# What makes a binder better against the IPExxxVDY family protein from Psychroflexus?

Target sequence: MYKLKSLVLEDDFKLIGIHTSLEAYKLAYLINKHFSISFERATYDLDMTYKDSFAHFPLFNYYDQNWDCDMYLIANKFSDDVPNLKSSGSLFDEAQTETQTFYLFSSMKHIDYFIKVEDELDIFDSQHILKTINSIGRIKKAYLINNKSIKNPEYLIFK

Starting binder sequence: DSLSAEELRERLEDLFKELFKFQTRGGSAGAYNASGAFEFFFKDDDDDEDFVEFYLRNMFPDANPEVQSLIEEFLSLFREFRRQ

Everything below, structures and outcomes alike, is computed: each candidate was judged from a predicted structure of the complex and the scores of its interface, with nothing measured in a lab.

## Asp44Trp

When Asp44Trp was introduced, the complex with the target was predicted to be no different. Asp44 sits in a binder loop, where it formed a salt bridge with the target's Arg138. Trp44 cannot make that charge pair and had no steady contact with the target. Elsewhere, the side chain of the binder's Arg25 picked up a hydrogen bond to the backbone of target Ala42, which may have offset the loss. The parent sequence kept Asp44.

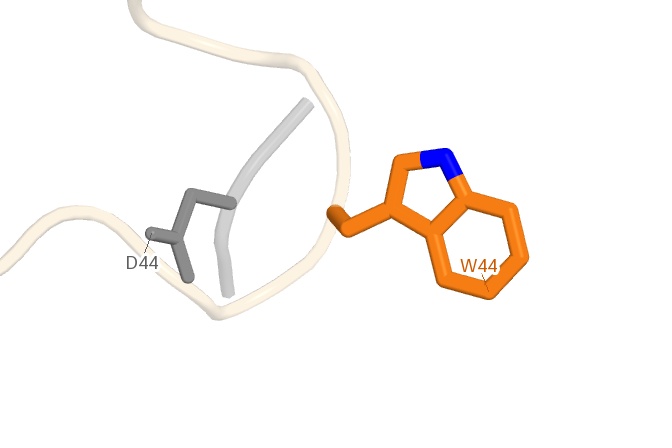
Close-up of Asp44Trp, with the old side chain in gray and the new one in orange; target residues would be blue, but none is close enough to be drawn. In every panel, a dashed line is a polar contact in that particular model; only those that persist from model to model count as bonds in the text.

## Asp46Phe

Asp46Phe in the binder was predicted to leave binding to the target as is. Asp46 is in the same loop and also paired with target Arg138. Phe46 gave up that salt bridge and found no steady contact of its own. The neighboring Asp47 lost its salt bridge with target Lys26 as well, while Asp48 came to rest against target Tyr29 and Arg25 gained a hydrogen bond to the backbone of Ala42. A plausible reading is that no single charge pair in this loop is decisive. Asp46 stayed.

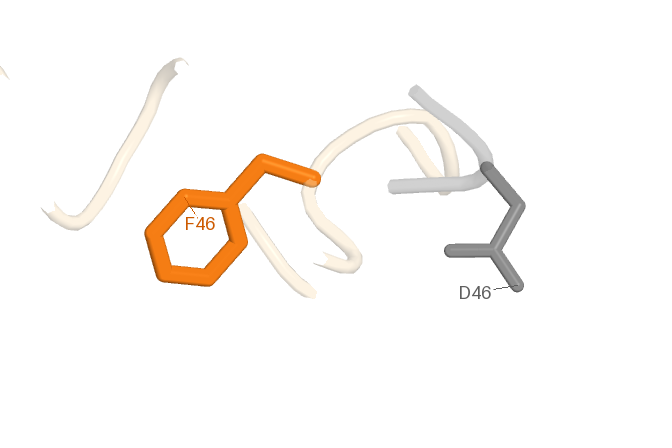
Close-up of Asp46Phe, with the old binder laid onto the new pose; no target residue is close enough to be drawn.

## Asp47Ala

Affinity for the target after Asp47Ala was predicted to be unchanged. Asp47, another loop residue, made a salt bridge with target Lys26. Alanine has no charge and little reach, and it made only marginal contact with that lysine. Meanwhile the binder's Arg25 settled against target Arg41 and hydrogen-bonded to the backbone of Ala42, although two arginines so close together should repel each other. Those new contacts may have made up for the missing pair. The parent sequence was not altered.

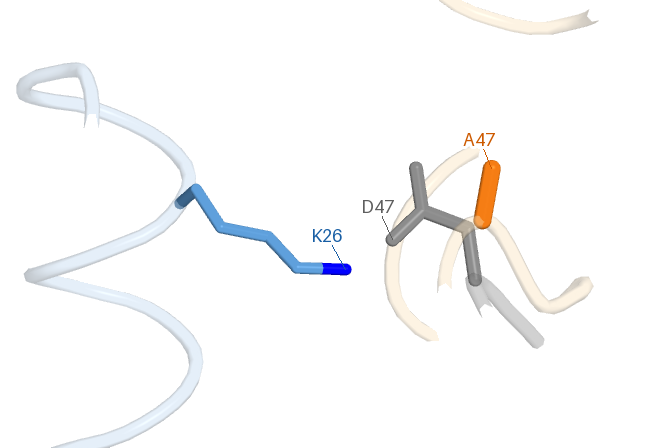
Close-up of Asp47Ala, with target Lys26 drawn.

## Asp47Glu

Under Asp47Glu, the predicted affinity for the target held steady. Glutamate keeps the negative charge of Asp47 on a side chain one carbon longer, so a salt bridge with target Lys26 might seem safe. In the model it was lost, and Glu47 only grazed the lysine. Arg25 again moved against target Arg41. Keeping the charge was evidently not enough to keep the contact, perhaps because the extra length suits this spot poorly. Asp47 remained in the parent.

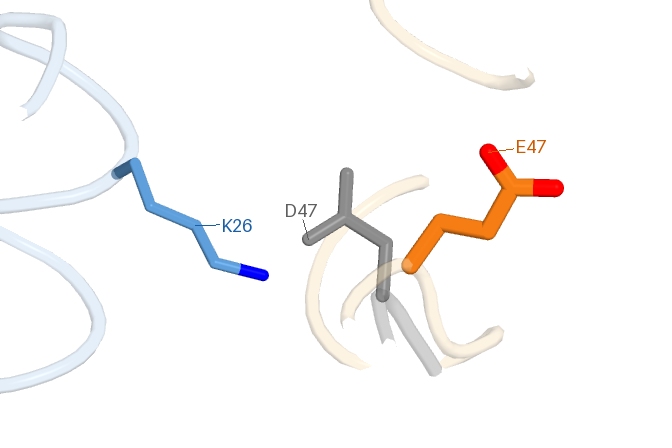
Close-up of Asp47Glu, with target Lys26 drawn.

## Phe51Asp

When Phe51Asp was introduced, the complex with the target was predicted to be far weaker. Phe51 lies on the binder's fourth helix, where its ring packed against target Tyr25, Lys26 and Tyr29. Asp51 kept some contact with Tyr29, including a hydrogen bond, but no longer packed on Tyr25 or Lys26. Asp48 also lost its own hydrogen bond to Tyr29. The likely reason is that a small, charged side chain cannot replace the broad nonpolar surface of a phenylalanine ring. Phe51 was retained.

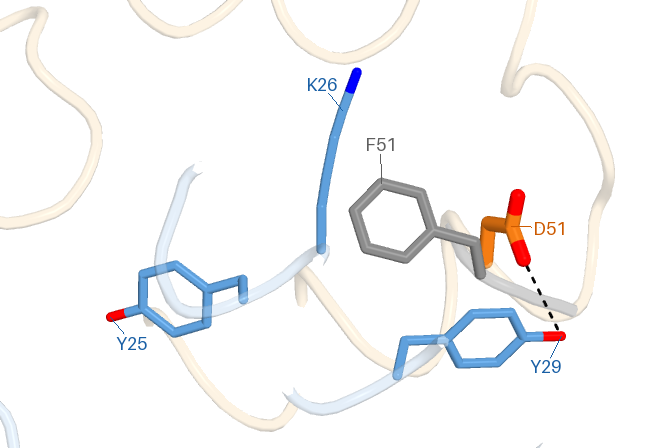
Close-up of Phe51Asp, with target Tyr25, Lys26 and Tyr29 drawn.

## Gly30Glu

Gly30Glu in the binder was predicted to leave binding to the target as is. Gly30 is on the second helix and had no steady contact with the target. Glu30 came near target Tyr25 and Arg41 but made only slight contact with either, and the binder's pose shifted somewhat. An acid near Arg41 sounds attractive, yet the contact was probably too slight to matter. Gly30 stayed in the parent sequence.

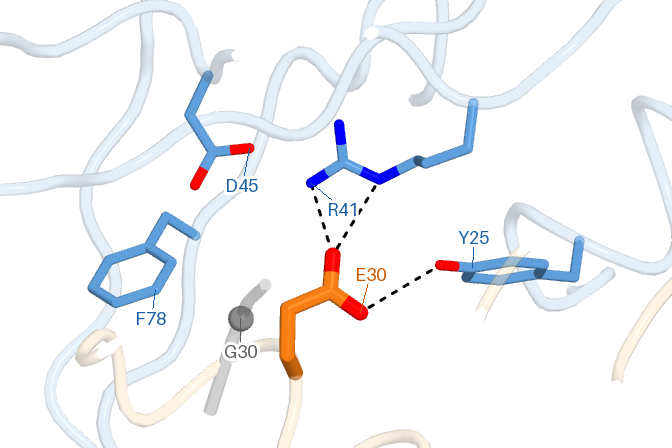
Close-up of Gly30Glu, with target Tyr25, Arg41, Asp45 and Phe78 drawn.

## Phe16Leu/Ser28Asp/Met59Arg

Affinity for the target after Phe16Leu/Ser28Asp/Met59Arg was predicted to be improved. Residue 16, on the first helix, had no steady target contact before or after. Ser28, on the second helix, had none either, but Asp28 formed a salt bridge with target Arg41 and both hydrogen-bonded to and packed on Tyr25. On the fourth helix, Arg59 packed on Tyr25 just as Met59 had. Asp28's new charge pair is the most visible candidate for the gain, but the three edits came together, so their shares can't be separated. All three were carried forward into a new parent sequence.

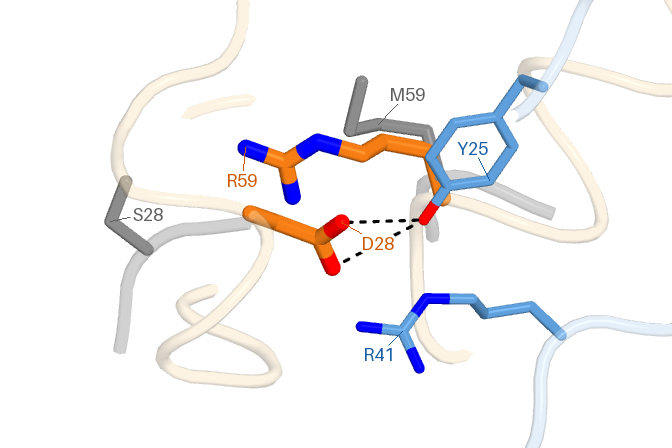
Close-up of Ser28Asp and Met59Arg, with the old binder laid onto the new pose and target Tyr25 and Arg41 drawn.

## Tyr32Phe/Asp50Ala/Phe54Lys

Under Tyr32Phe/Asp50Ala/Phe54Lys, the predicted affinity for the target went down sharply. In the parent, Tyr32 packed on target Glu23, Asp50 on Tyr29, and Phe54 on Tyr25, Ala28 and Tyr29. The model did not place this candidate reliably on the target, so there are no new contacts worth interpreting. Replacing the Phe54 ring with a charged lysine in a largely aromatic patch is a reasonable suspect, but nothing here isolates it from the other two edits. None was kept.

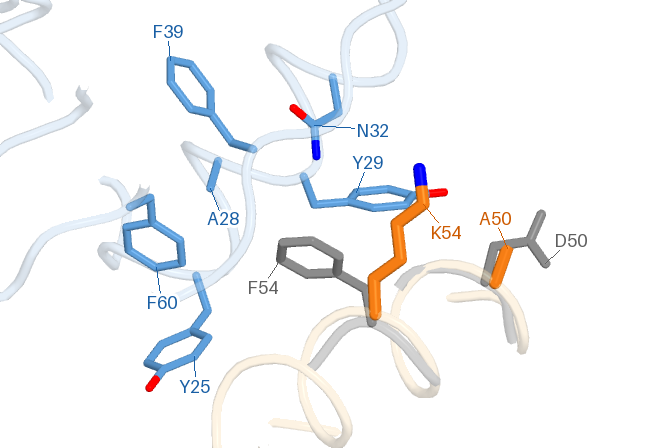
Close-up of Phe54Lys and Asp50Ala, with the variant laid onto the earlier design's pose and target Tyr25, Ala28, Tyr29, Asn32, Phe39 and Phe60 drawn.

## Asp28Leu

When Asp28Leu was introduced, the complex with the target was predicted to be weaker. This edit tested one of the recently adopted residues on its own. Leu28 packed on target Tyr25 and Pro58, but the hydrogen bond to Tyr25 and the salt bridge with Arg41 were gone. The backbone of the binder's Gly26 also lost its hydrogen bond to target Asp45. Greasy contact apparently did not repay the lost polar and charged ones. Asp28 stayed.

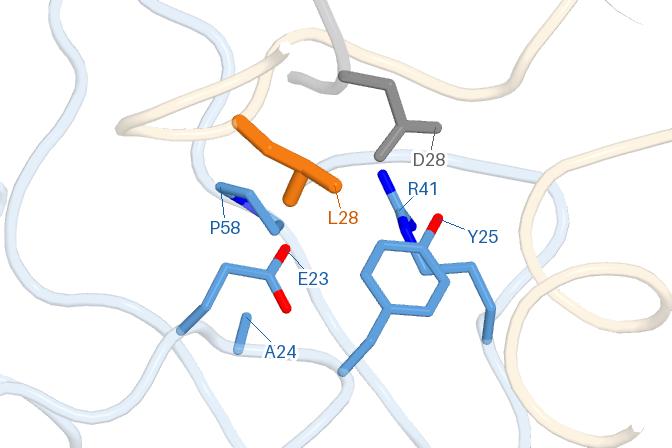
Close-up of Asp28Leu, with target Glu23, Ala24, Tyr25, Arg41 and Pro58 drawn.

## Gly27Asn/Phe54Gly/Asn58Leu

Gly27Asn/Phe54Gly/Asn58Leu in the binder was predicted to weaken binding to the target by a wide margin. Asn27 hydrogen-bonded to target Asp45 and packed on His56, and Leu58 packed on Tyr25, Ala28 and Tyr29. Against that, Gly54 hardly reached Tyr29 where Phe54 had covered three residues, and position 58 lost its side-chain hydrogen bond to the backbone of Arg41. The pose shifted too, and Asp48 lost its hydrogen bond to Tyr29. Removing the whole side chain at 54 probably hurt, though the combination doesn't prove it. The parent sequence went on unchanged.

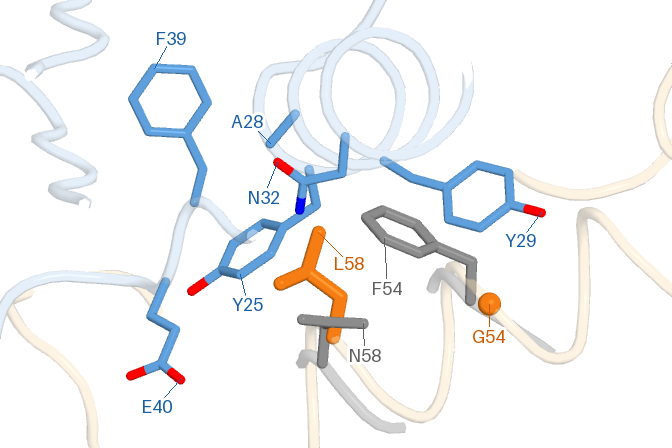
Close-up of Asn58Leu and Phe54Gly, with the old binder laid onto the new pose and target Tyr25, Ala28, Tyr29, Asn32, Phe39 and Glu40 drawn.

## Phe41Leu

Affinity for the target after Phe41Leu was predicted to be unchanged. Phe41 is on the third helix and had no steady contact with the target, and neither did Leu41. Swapping one nonpolar side chain for a smaller one away from the interface would be expected to matter little to binding. Phe41 was kept.

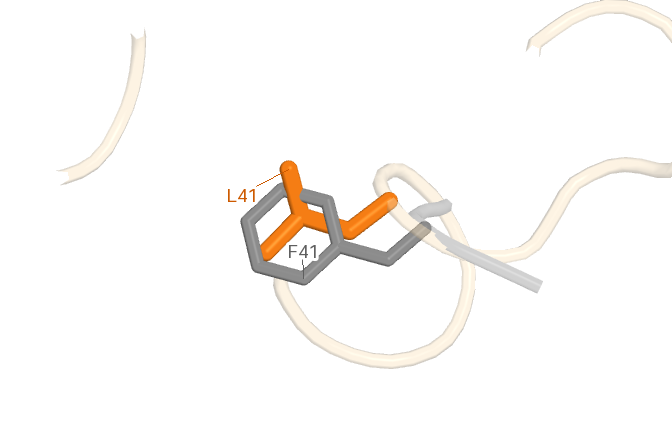
Close-up of Phe41Leu; no target residue is close enough to be drawn.

## Arg25Pro/Gly26Asp/Arg59Glu

Under Arg25Pro/Gly26Asp/Arg59Glu, the predicted affinity for the target fell by a large margin. Arg25 had hydrogen-bonded to target Tyr25 and packed on Arg41, Thr43 and Tyr44; Pro25 touched nothing steadily. Asp26 lost the backbone hydrogen bond that Gly26 had made to target Asp45, an acid that another acid would tend to repel. Glu59 did gain a salt bridge with Arg41 and a hydrogen bond to Tyr25, but those were not enough to rescue the candidate. Which edit did the most damage can't be told. All three were dropped.

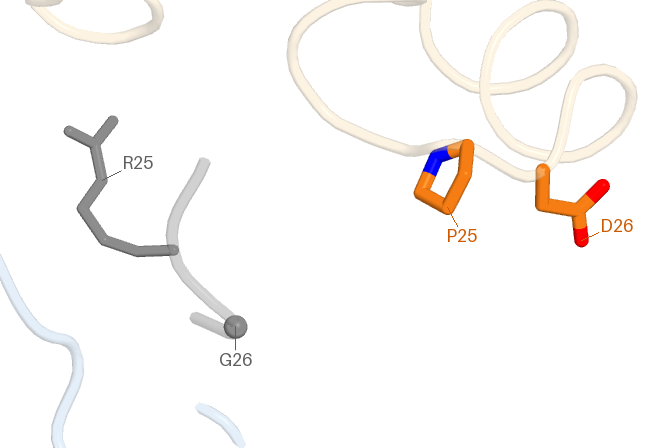
Close-up of Arg25Pro and Gly26Asp, with the old binder laid onto the new pose; no target residue is close enough to be drawn.

## Asp50Arg

When Asp50Arg was introduced, the complex with the target was predicted to be no different. Asp50, on the fourth helix, packed on target Tyr29, and Arg50 did the same despite its opposite charge. Phe40 of the binder also came to pack on target Lys26. Since the contact with Tyr29 survived, charge at this position probably counts for little. Asp50 remained.

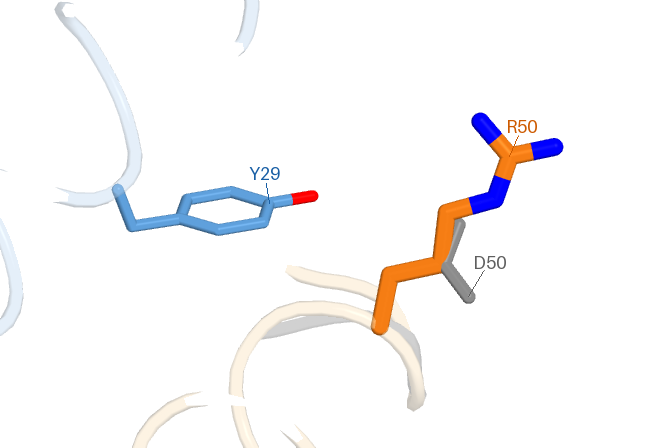
Close-up of Asp50Arg, with target Tyr29 drawn.

## Asn58Glu

Asn58Glu in the binder was predicted to leave binding to the target as is. Asn58, on the fourth helix, packed on target Tyr25 and Arg41, and its side chain hydrogen-bonded to the backbone of Arg41. Glu58 preserved that hydrogen bond and the packing on Tyr25, but packed on target Glu40 instead of Arg41. Holding on to the hydrogen bond may be why the swap was tolerated. Asn58 stayed in the parent sequence.

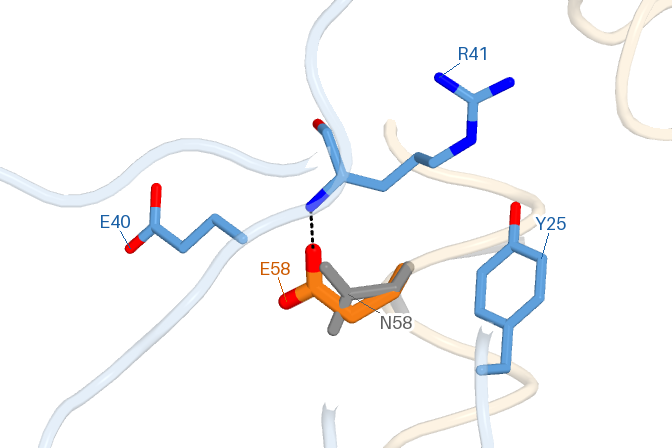
Close-up of Asn58Glu, with target Tyr25, Glu40 and Arg41 drawn.

## Asp47Asn

Affinity for the target after Asp47Asn was predicted to be improved. In the current parent, Asp47 made only marginal contact with target Lys26. Asn47 formed a hydrogen bond to that lysine, and the backbone of the neighboring Asp46 formed another. Asn47 is neutral but still able to hydrogen-bond, which alanine's side chain cannot do, and the longer glutamate had made no such contact. That fits the gain, although Ala47 and Glu47 were tried in an earlier parent. Asp47Asn was carried forward.

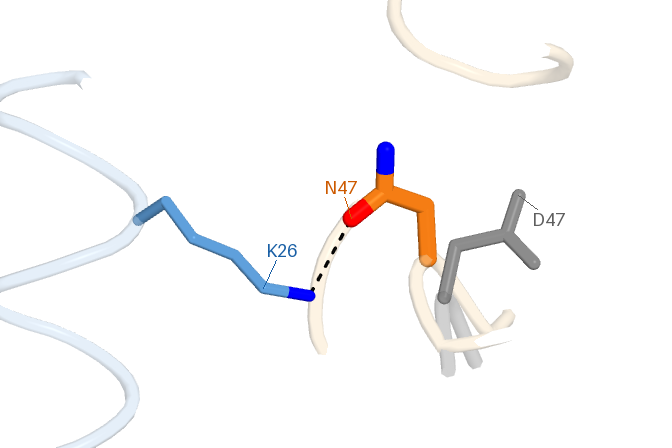
Close-up of Asp47Asn, with target Lys26 drawn.

## Asp50Asn

Under Asp50Asn, the predicted affinity for the target held steady. Asn50 packed on target Tyr29, as Asp50 had, and the binder's Asp28 regained its packing on Tyr25. With the main contact at position 50 preserved, removing the charge seems to have made little difference, in line with the arginine swap there. Asp50 was kept.

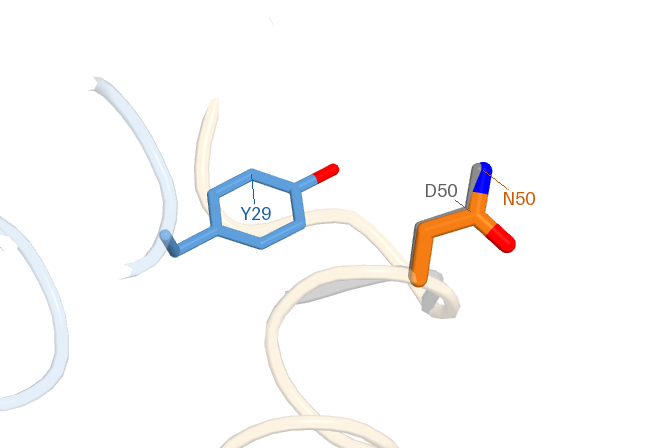
Close-up of Asp50Asn, with target Tyr29 drawn.

## The best design

The best candidate overall was the parent carrying Phe16Leu, Ser28Asp, Met59Arg and Asp47Asn, predicted to bind far more strongly than the starting binder.

Final binder sequence: DSLSAEELRERLEDLLKELFKFQTRGGDAGAYNASGAFEFFFKDDDNDEDFVEFYLRNRFPDANPEVQSLIEEFLSLFREFRRQ

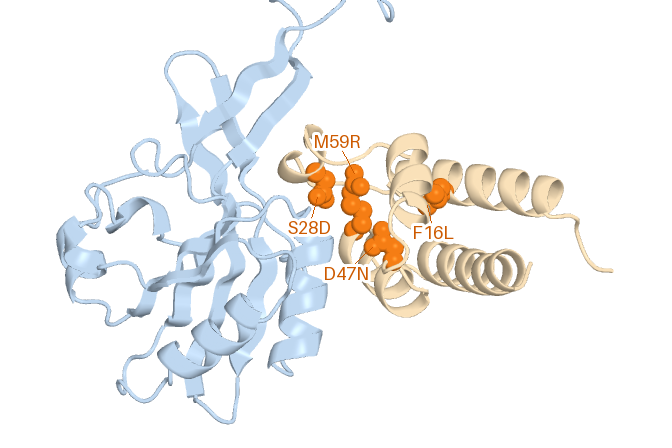
The whole final complex, with the target in pale blue, the binder in pale orange, and the side chains that differ from the start shown as orange spheres.

## What this target wants from a binder

The predictions favor a nonpolar, aromatic face on the fourth helix, set against target Tyr25, Ala28 and Tyr29. Phe51 has the clearest support, since aspartate there was costly on its own. Phe54 probably belongs with it, but its replacements, lysine and glycine, were only tried alongside other edits.

At position 28, they favor an acid that can reach target Arg41 and Tyr25: leucine was worse in a direct swap. At 47, a short, neutral side chain that hydrogen-bonds to target Lys26 looks best. Arg59 arrived with a gain, but its own share is unknown.

Positions 44, 46, 50 and 58 tolerated the single swaps tried, so they look like poor places to seek large gains. Around Arg25, Gly26 and Gly27, caution is sensible: edits there appeared only in combinations that did badly, so the blame remains unassigned. Above all, the predictions advise against putting charge in place of Phe51, or trading the polar contacts of Asp28 for greasy ones.